# Side-chain swaps in a minibinder against a zinc ribbon protein

The target is a zinc ribbon family protein from Tissierellia.

Target sequence: MSFFNIYVERENMDFYQPILCSFCGKYGRYEAYIEYHVLRFFCIPLFIVKKKFFAVSTCCNNVYLIKNREKGFMIKRKQGHNVFLLEKDLELLTENDCHGTEAAL

Starting binder: DAEYVRLRRENQVLMLEYVRREAERRGMGSLREANAEYERRMAAYADGAVSAETLRRSIRELRRDIRALQ

The predicted pose of the binder on its target:
Amino acid sequence: MSFFNIYVERENMDFYQPILCSFCGKYGRYEAYIEYHVLRFFCIPLFIVKKKFFAVSTCCNNVYLIKNREKGFMIKRKQGHNVFLLEKDLELLTENDCHGTEAAL
Amino acid sequence: DAEYVRLRRENQVLMLEYVRREAERRGMGSLREANAEYERRMAAYADGAVSAETLRRSIRELRRDIRALQ
Repeated sequence: MSFFNIYVERENMDFYQPILCSFCGKYGRYEAYIEYHVLRFFCIPLFIVKKKFFAVSTCCNNVYLIKNREKGFMIKRKQGHNVFLLEKDLELLTENDCHGTEAAL
Repeated sequence: DAEYVRLRRENQVLMLEYVRREAERRGMGSLREANAEYERRMAAYADGAVSAETLRRSIRELRRDIRALQ
């Protein structure tokens, strides 16, 4: 089984949505990216087994899954200017602390 | 095309700024309430075939209203 593996590739989708962050109360924006989960044989990519869409808030670096796949595909297709991500479209995956120096440890 | 994208982004930024300032003026300090209002106002522009003229009008009104608040 070691000659087959899943490799994750990540690509920024050039998405911009201004937000007022509910966690820190500051202005920020969502930025979006896509993850490709690629099955490989040795070093040869065979095919993509899964695509996931994510949003990251710039103020707190919180990571959200974009549950609404249609909106994810619209953003990927460069139609992100017609997309507005609602709170119900997102699932929080990683909550980061906005602490500065101590968080660096 | 590029102009339309610019108008949509500007409308979003101004809408958020207006909602924030109005929430501060009213003393309605809940971030949740401000975000709910932002989402509600943006629903008219989400997934929409909204015309550039509608966006230009909204932008003009938002700029006027923001100026009037501060």

All structures and binding changes described here come from computational prediction, not from experiment.

## 1. R8Y and L16Q

Both swaps lie in the binder's first helix. R8 rests against the target's H81 and hydrogen-bonds to its backbone, while L16 packs against the target's P18, I19, L20 and Y27.

Predicted affinity falls sharply, and the mutant cannot be placed reliably. A polar glutamine probably suits that hydrophobic patch poorly, although R8Y may also contribute. The starting design remains the running best.

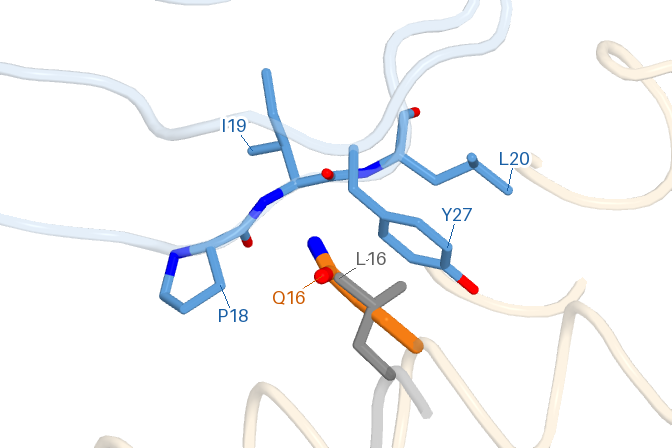
L16Q beside the target's P18, I19, L20 and Y27, with the old side chain gray, the new one orange and target residues blue. In every panel, a dashed line is a polar contact in that particular model; the description keeps to bonds found in a majority of the models.

## 2. G48R

G48, in the loop after the binder's second helix, only grazes the target's N82.

Predicted affinity rises, and this mutant becomes the running best. The arginine also just grazes that residue, and binder N35 stops packing against the target's L20, so the contacts do not explain the gain.

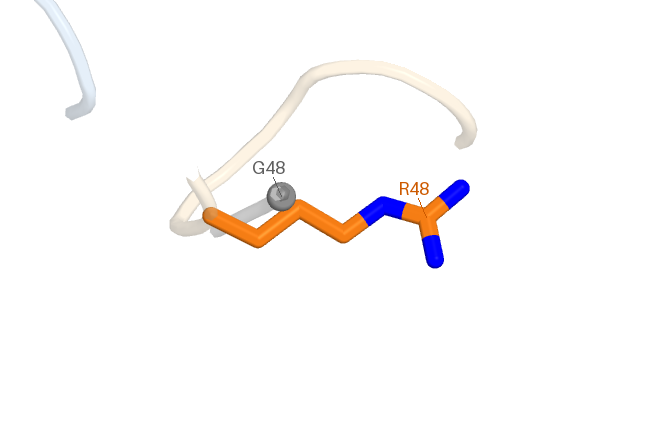
G48R, with no target residue near enough to be drawn.

## 3. A46G

In the same binder loop, A46 lightly brushes the target's N82 and F84.

The swap lowers predicted affinity and is dropped. Glycine still brushes the target's N82 but no longer F84, though so faint a contact is an uncertain explanation.

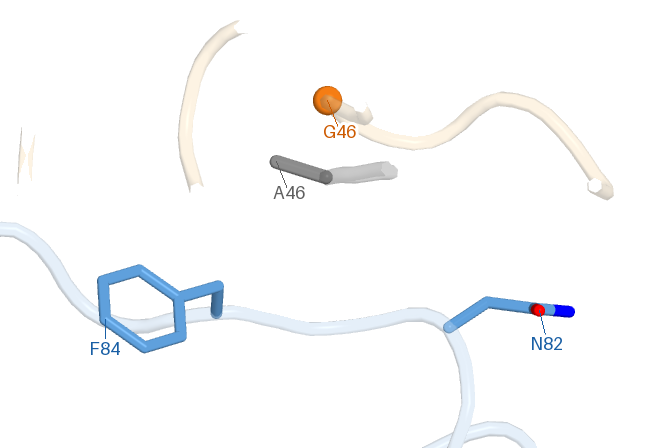
A46G with the target's N82 and F84.

## 4. E39D, A46G and A52E

Binder E39, in the second helix, packs against the target's F84 and L86 and hydrogen-bonds to the backbone of E87, close to that residue's negative charge. Binder A46 brushes the target's N82 and F84, while A52, in the third helix, has no lasting contact.

Predicted affinity falls, leaving mutant 2 as the running best. The shorter D39 loses the hydrogen bond and the target's F84 yet stays near the like charge, plausibly a poor trade. Binder G46 brushes only the target's N82, and E52 makes no steady contact.

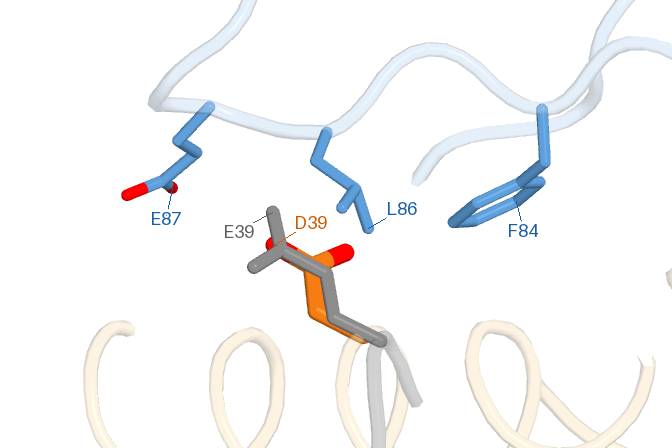
E39D with the target's F84, L86 and E87.

## 5. E39D and A49P

The swap at binder E39, which touches the target's F84, L86 and E87, now accompanies one at loop residue A49, which skims the target's N82.

A steep fall in predicted affinity follows, and neither swap is kept. D39 sheds the same contacts as before, and P49 still only skims the target's N82. Proline may constrain the loop unfavorably here, but its effect is not isolated.

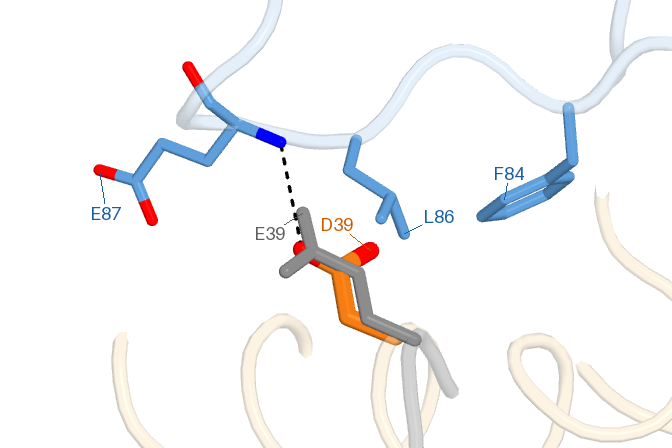
E39D near the target's F84, L86 and E87.

## 6. A46G and A52E

This mutant pairs swaps at binder A46, which brushes the target's N82 and F84, and A52, which has no steady partner.

Predicted affinity rises, so both join G48R in the running best. Neither new residue holds a contact. Instead, binder Y4 gains a hydrogen bond to the target's N82 and binder R8 leaves the target's H81, suggesting an indirect adjustment. Comparison with mutant 3 shows that A52E helps when G46 is present, and comparison with mutant 4 shows that E39D is costly in this background.

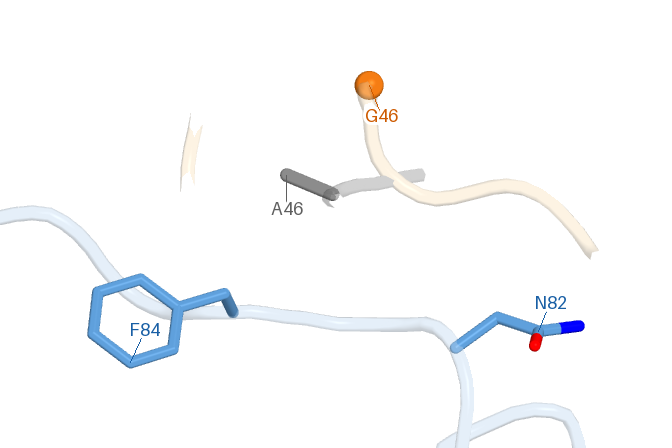
A46G beside the target's N82 and F84.

## 7. M42I

M42, in the binder's second helix, lies against the target's F84.

Predicted affinity falls steeply, no dependable binding pose emerges, and the swap is discarded. Isoleucine is also hydrophobic, so shape is the likely problem: shorter and branched near the backbone, it may not fit against the ring as flexible methionine does.

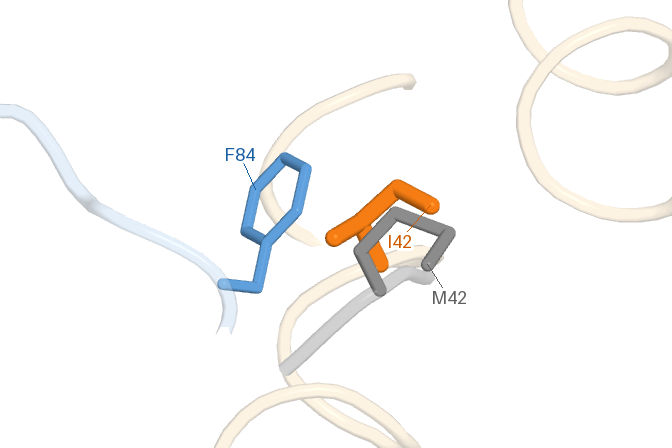
M42I with the target's F84.

## 8. Q12R

Q12, in the binder's first helix, packs against the target's P18.

With this swap predicted affinity falls, and mutant 6 remains the running best. Arginine keeps the packing and hydrogen-bonds to the target's backbone at Y16, H81 and V83. Binder R9, V13 and R20 also gain contacts, but binder Y4 loses its bond to the target's N82, and binder Y38 its packing on the target's P18. Those losses, or the cost of burying a charge, may outweigh the additions.

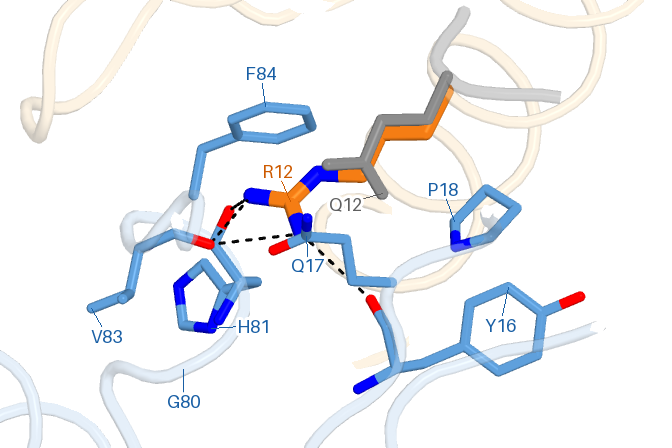
Q12R among target residues including Y16, P18, H81 and V83.

## 9. Y38A, E39D and A49P

Y38, in the binder's second helix, packs against the target's P18 and F84 and hydrogen-bonds to the P18 backbone. Binder E39 touches the target's F84, L86 and E87, and binder A49 skims the target's N82.

Together the swaps bring a large fall in predicted affinity and are set aside. With no trustworthy pose, their effects cannot be separated, though removing the aromatic ring is a plausible cause.

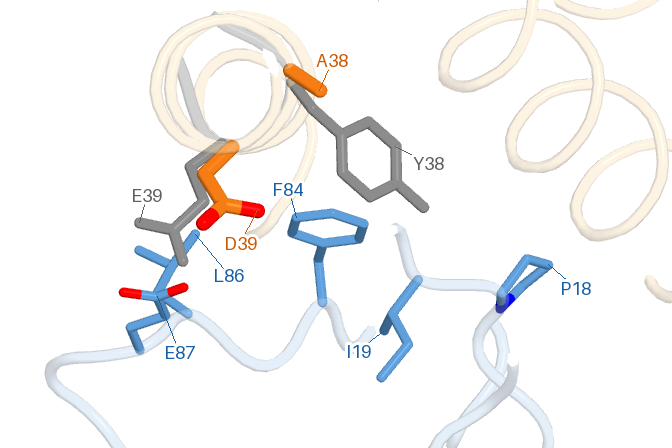
E39D and Y38A with the target's P18, I19, F84, L86 and E87.

## 10. Y38A

Here the only swap is at binder Y38, which bridges the target's P18 and F84.

Predicted affinity again falls sharply, the pose is unresolved, and the running best stands. This swap alone is enough to do the damage, presumably because alanine offers neither the ring's packing surface nor its hydroxyl group.

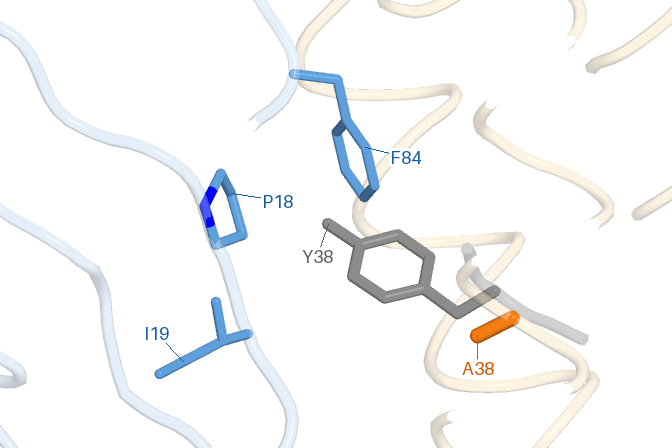
Y38A with the target's P18, I19 and F84.

## 11. S30A, E39D and A49P

S30, in the loop between the binder's first two helices, has no steady target contact. It changes along with binder E39, which meets the target's F84, L86 and E87, and binder A49, near the target's N82.

The result is a large fall in predicted affinity, without a reliable pose, and nothing is carried forward. This echoes mutant 5, so S30A need not be the cause.

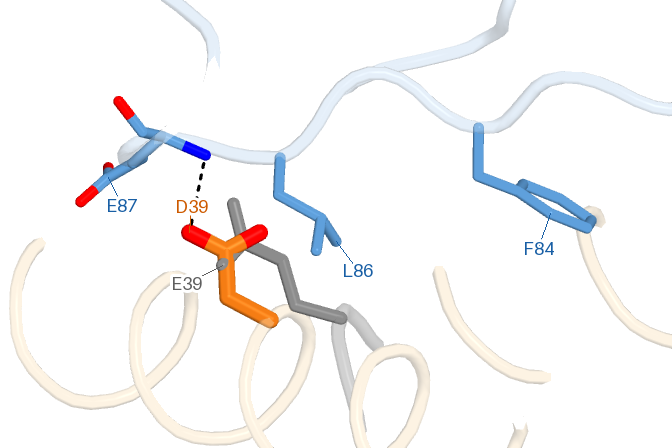
E39D beside the target's F84, L86 and E87.

## 12. V5A and R8Y

In the binder's first helix, V5 packs against the target's H81, and R8 now hydrogen-bonds to the target's N82.

Predicted affinity falls far below that of the running best, which is retained. A5 loses contact, although Y8 packs against the target's N82 and bonds to its backbone. Binder Y38 comes off the target's P18, and binder D47 loses its salt bridge to the target's K71 and its bond to the F84 backbone. These scattered losses suggest that the binder shifts, through either swap or both.

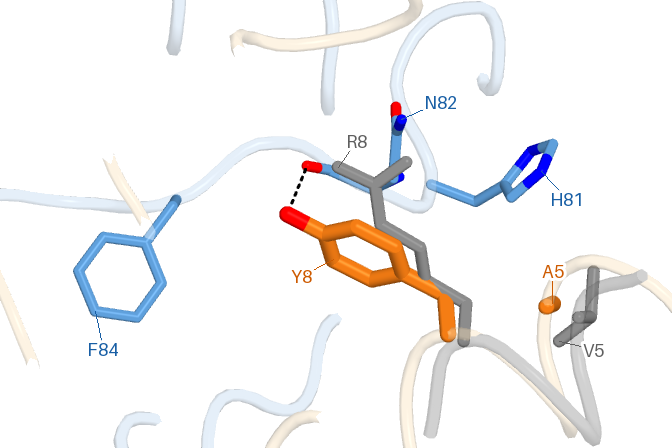
R8Y and V5A with the target's H81, N82 and F84.

## 13. M28G, E39D and A49P

M28, in the binder's first loop, has no lasting target contact. Binder E39 again starts against the target's F84, L86 and E87, and binder A49 beside the target's N82.

Predicted affinity rises, and all three swaps enter the running best. G28 makes no steady contact, but D39 now retains the target's F84 and L86, despite losing the hydrogen bond. Binder P49 packs against the target's N82, and binder A43 against the target's L86. Since mutant 11 shares E39D and A49P, glycine may let the helices settle in a way that accommodates them, though M28G is not tested alone.

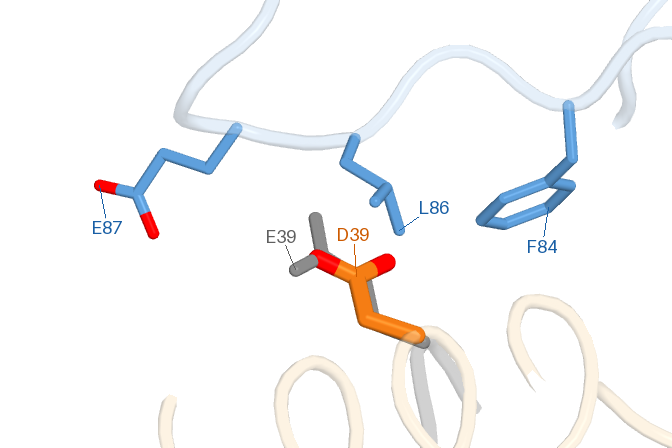
E39D with the target's F84, L86 and E87.

## 14. Y4V, Q12A and D47I

In the binder's first helix, Y4 packs against the target's H81 and hydrogen-bonds to N82, while Q12 rests on the target's P18. Binder loop residue D47 forms a salt bridge with the target's K71 and bonds to its F84 backbone.

Predicted affinity falls heavily, no credible pose is found, and the swaps are dropped. Each replaces a hydrogen-bonding side chain with a nonpolar one, so any could be responsible.

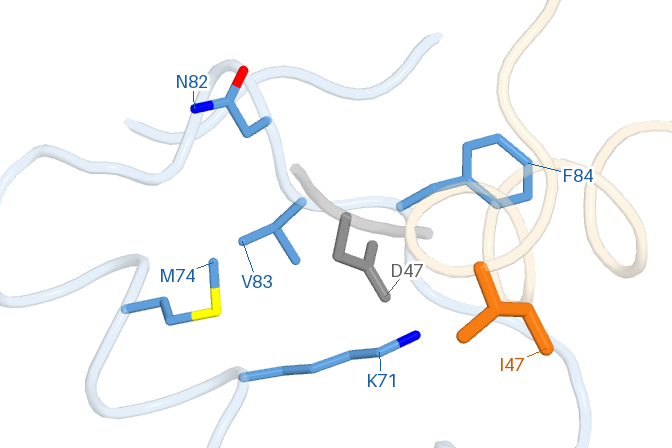
D47I, overlaid on the earlier design's pose, with the target's K71, M74, N82, V83 and F84.

## 15. R9M and L16W

Along the binder's first helix, R9 lies against the target's Y16, and L16 against the target's P18, I19 and Y27.

A large fall in predicted affinity, with no dependable pose, leaves the running best unchanged. Tryptophan may be too bulky for leucine's site, but R9M could share the blame.

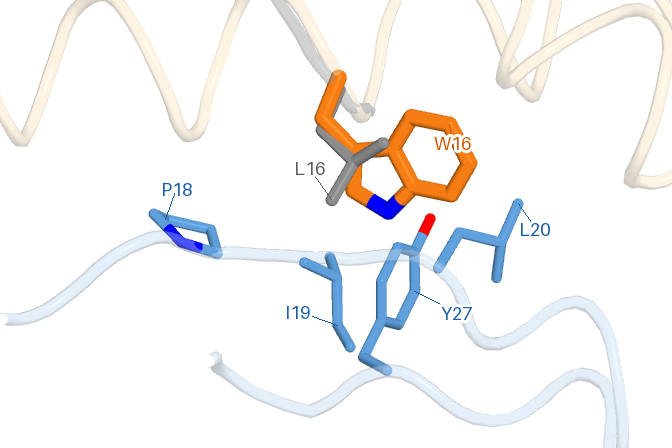
L16W, overlaid on the earlier design's pose, with the target's P18, I19, L20 and Y27.

## 16. R9K

Binder R9, which packs against the target's Y16, is swapped for another long, positive residue.

Predicted affinity holds about level, and the swap is not adopted. Lysine keeps the packing and adds a hydrogen bond to the target's Y16 backbone. This may be offset by binder Y38 and D39 losing their packing on the target's P18 and F84, respectively.

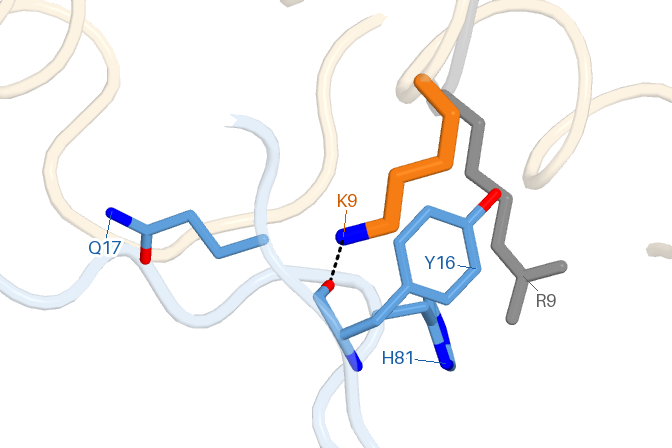
R9K with the target's Y16, Q17 and H81.

## The final design and what the target favors

The best design overall is mutant 13, carrying M28G, E39D, A46G, G48R, A49P and A52E. Its interface is modelled with confidence, and its predicted affinity is far above that of the starting design.

Final binder: DAEYVRLRRENQVLMLEYVRREAERRGGGSLREANAEYDRRMAAYGDRPVSEETLRRSIRELRRDIRALQ

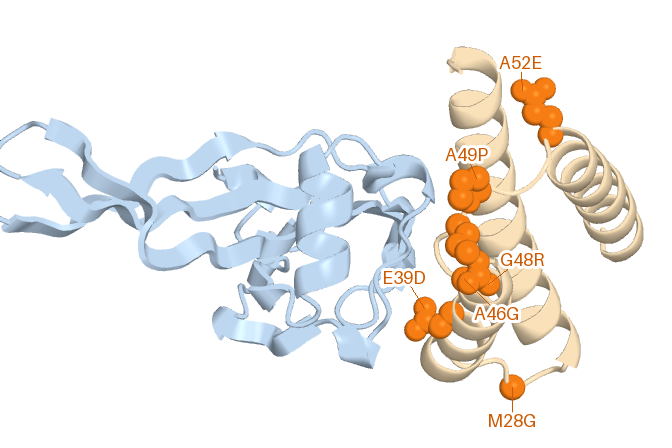
The final complex, with the target pale blue, the binder pale orange and side chains that differ from the start as orange spheres.

The predictions favor a binder that covers the target's P18 and F84, with a hydrogen-bonding aromatic residue at binder position 38 and a flexible hydrophobic one at 42. With less certainty, they favor a medium-sized hydrophobic residue at binder position 16, against the target's P18, I19 and Y27. Binder L31 and N35 extend the interface over the target's L20 and S22, but are untested.

Around this core, the predictions support keeping binder Y4, V5 and R8 against the target's H81 and N82, and an acidic residue at binder position 47 opposite the target's K71, although the evidence comes from combined swaps. Binder position 9 accepts arginine or lysine, and glutamine is preferred to arginine at 12.

The binder swaps to avoid are Y38A, M42I and Q12R, and probably polar or very bulky residues at 16. Added hydrogen bonds do not guarantee higher predicted affinity. The gains come largely from loop and peripheral swaps that depend on their context, so the predictions favor E39D and A49P only alongside M28G, and A46G only alongside A52E.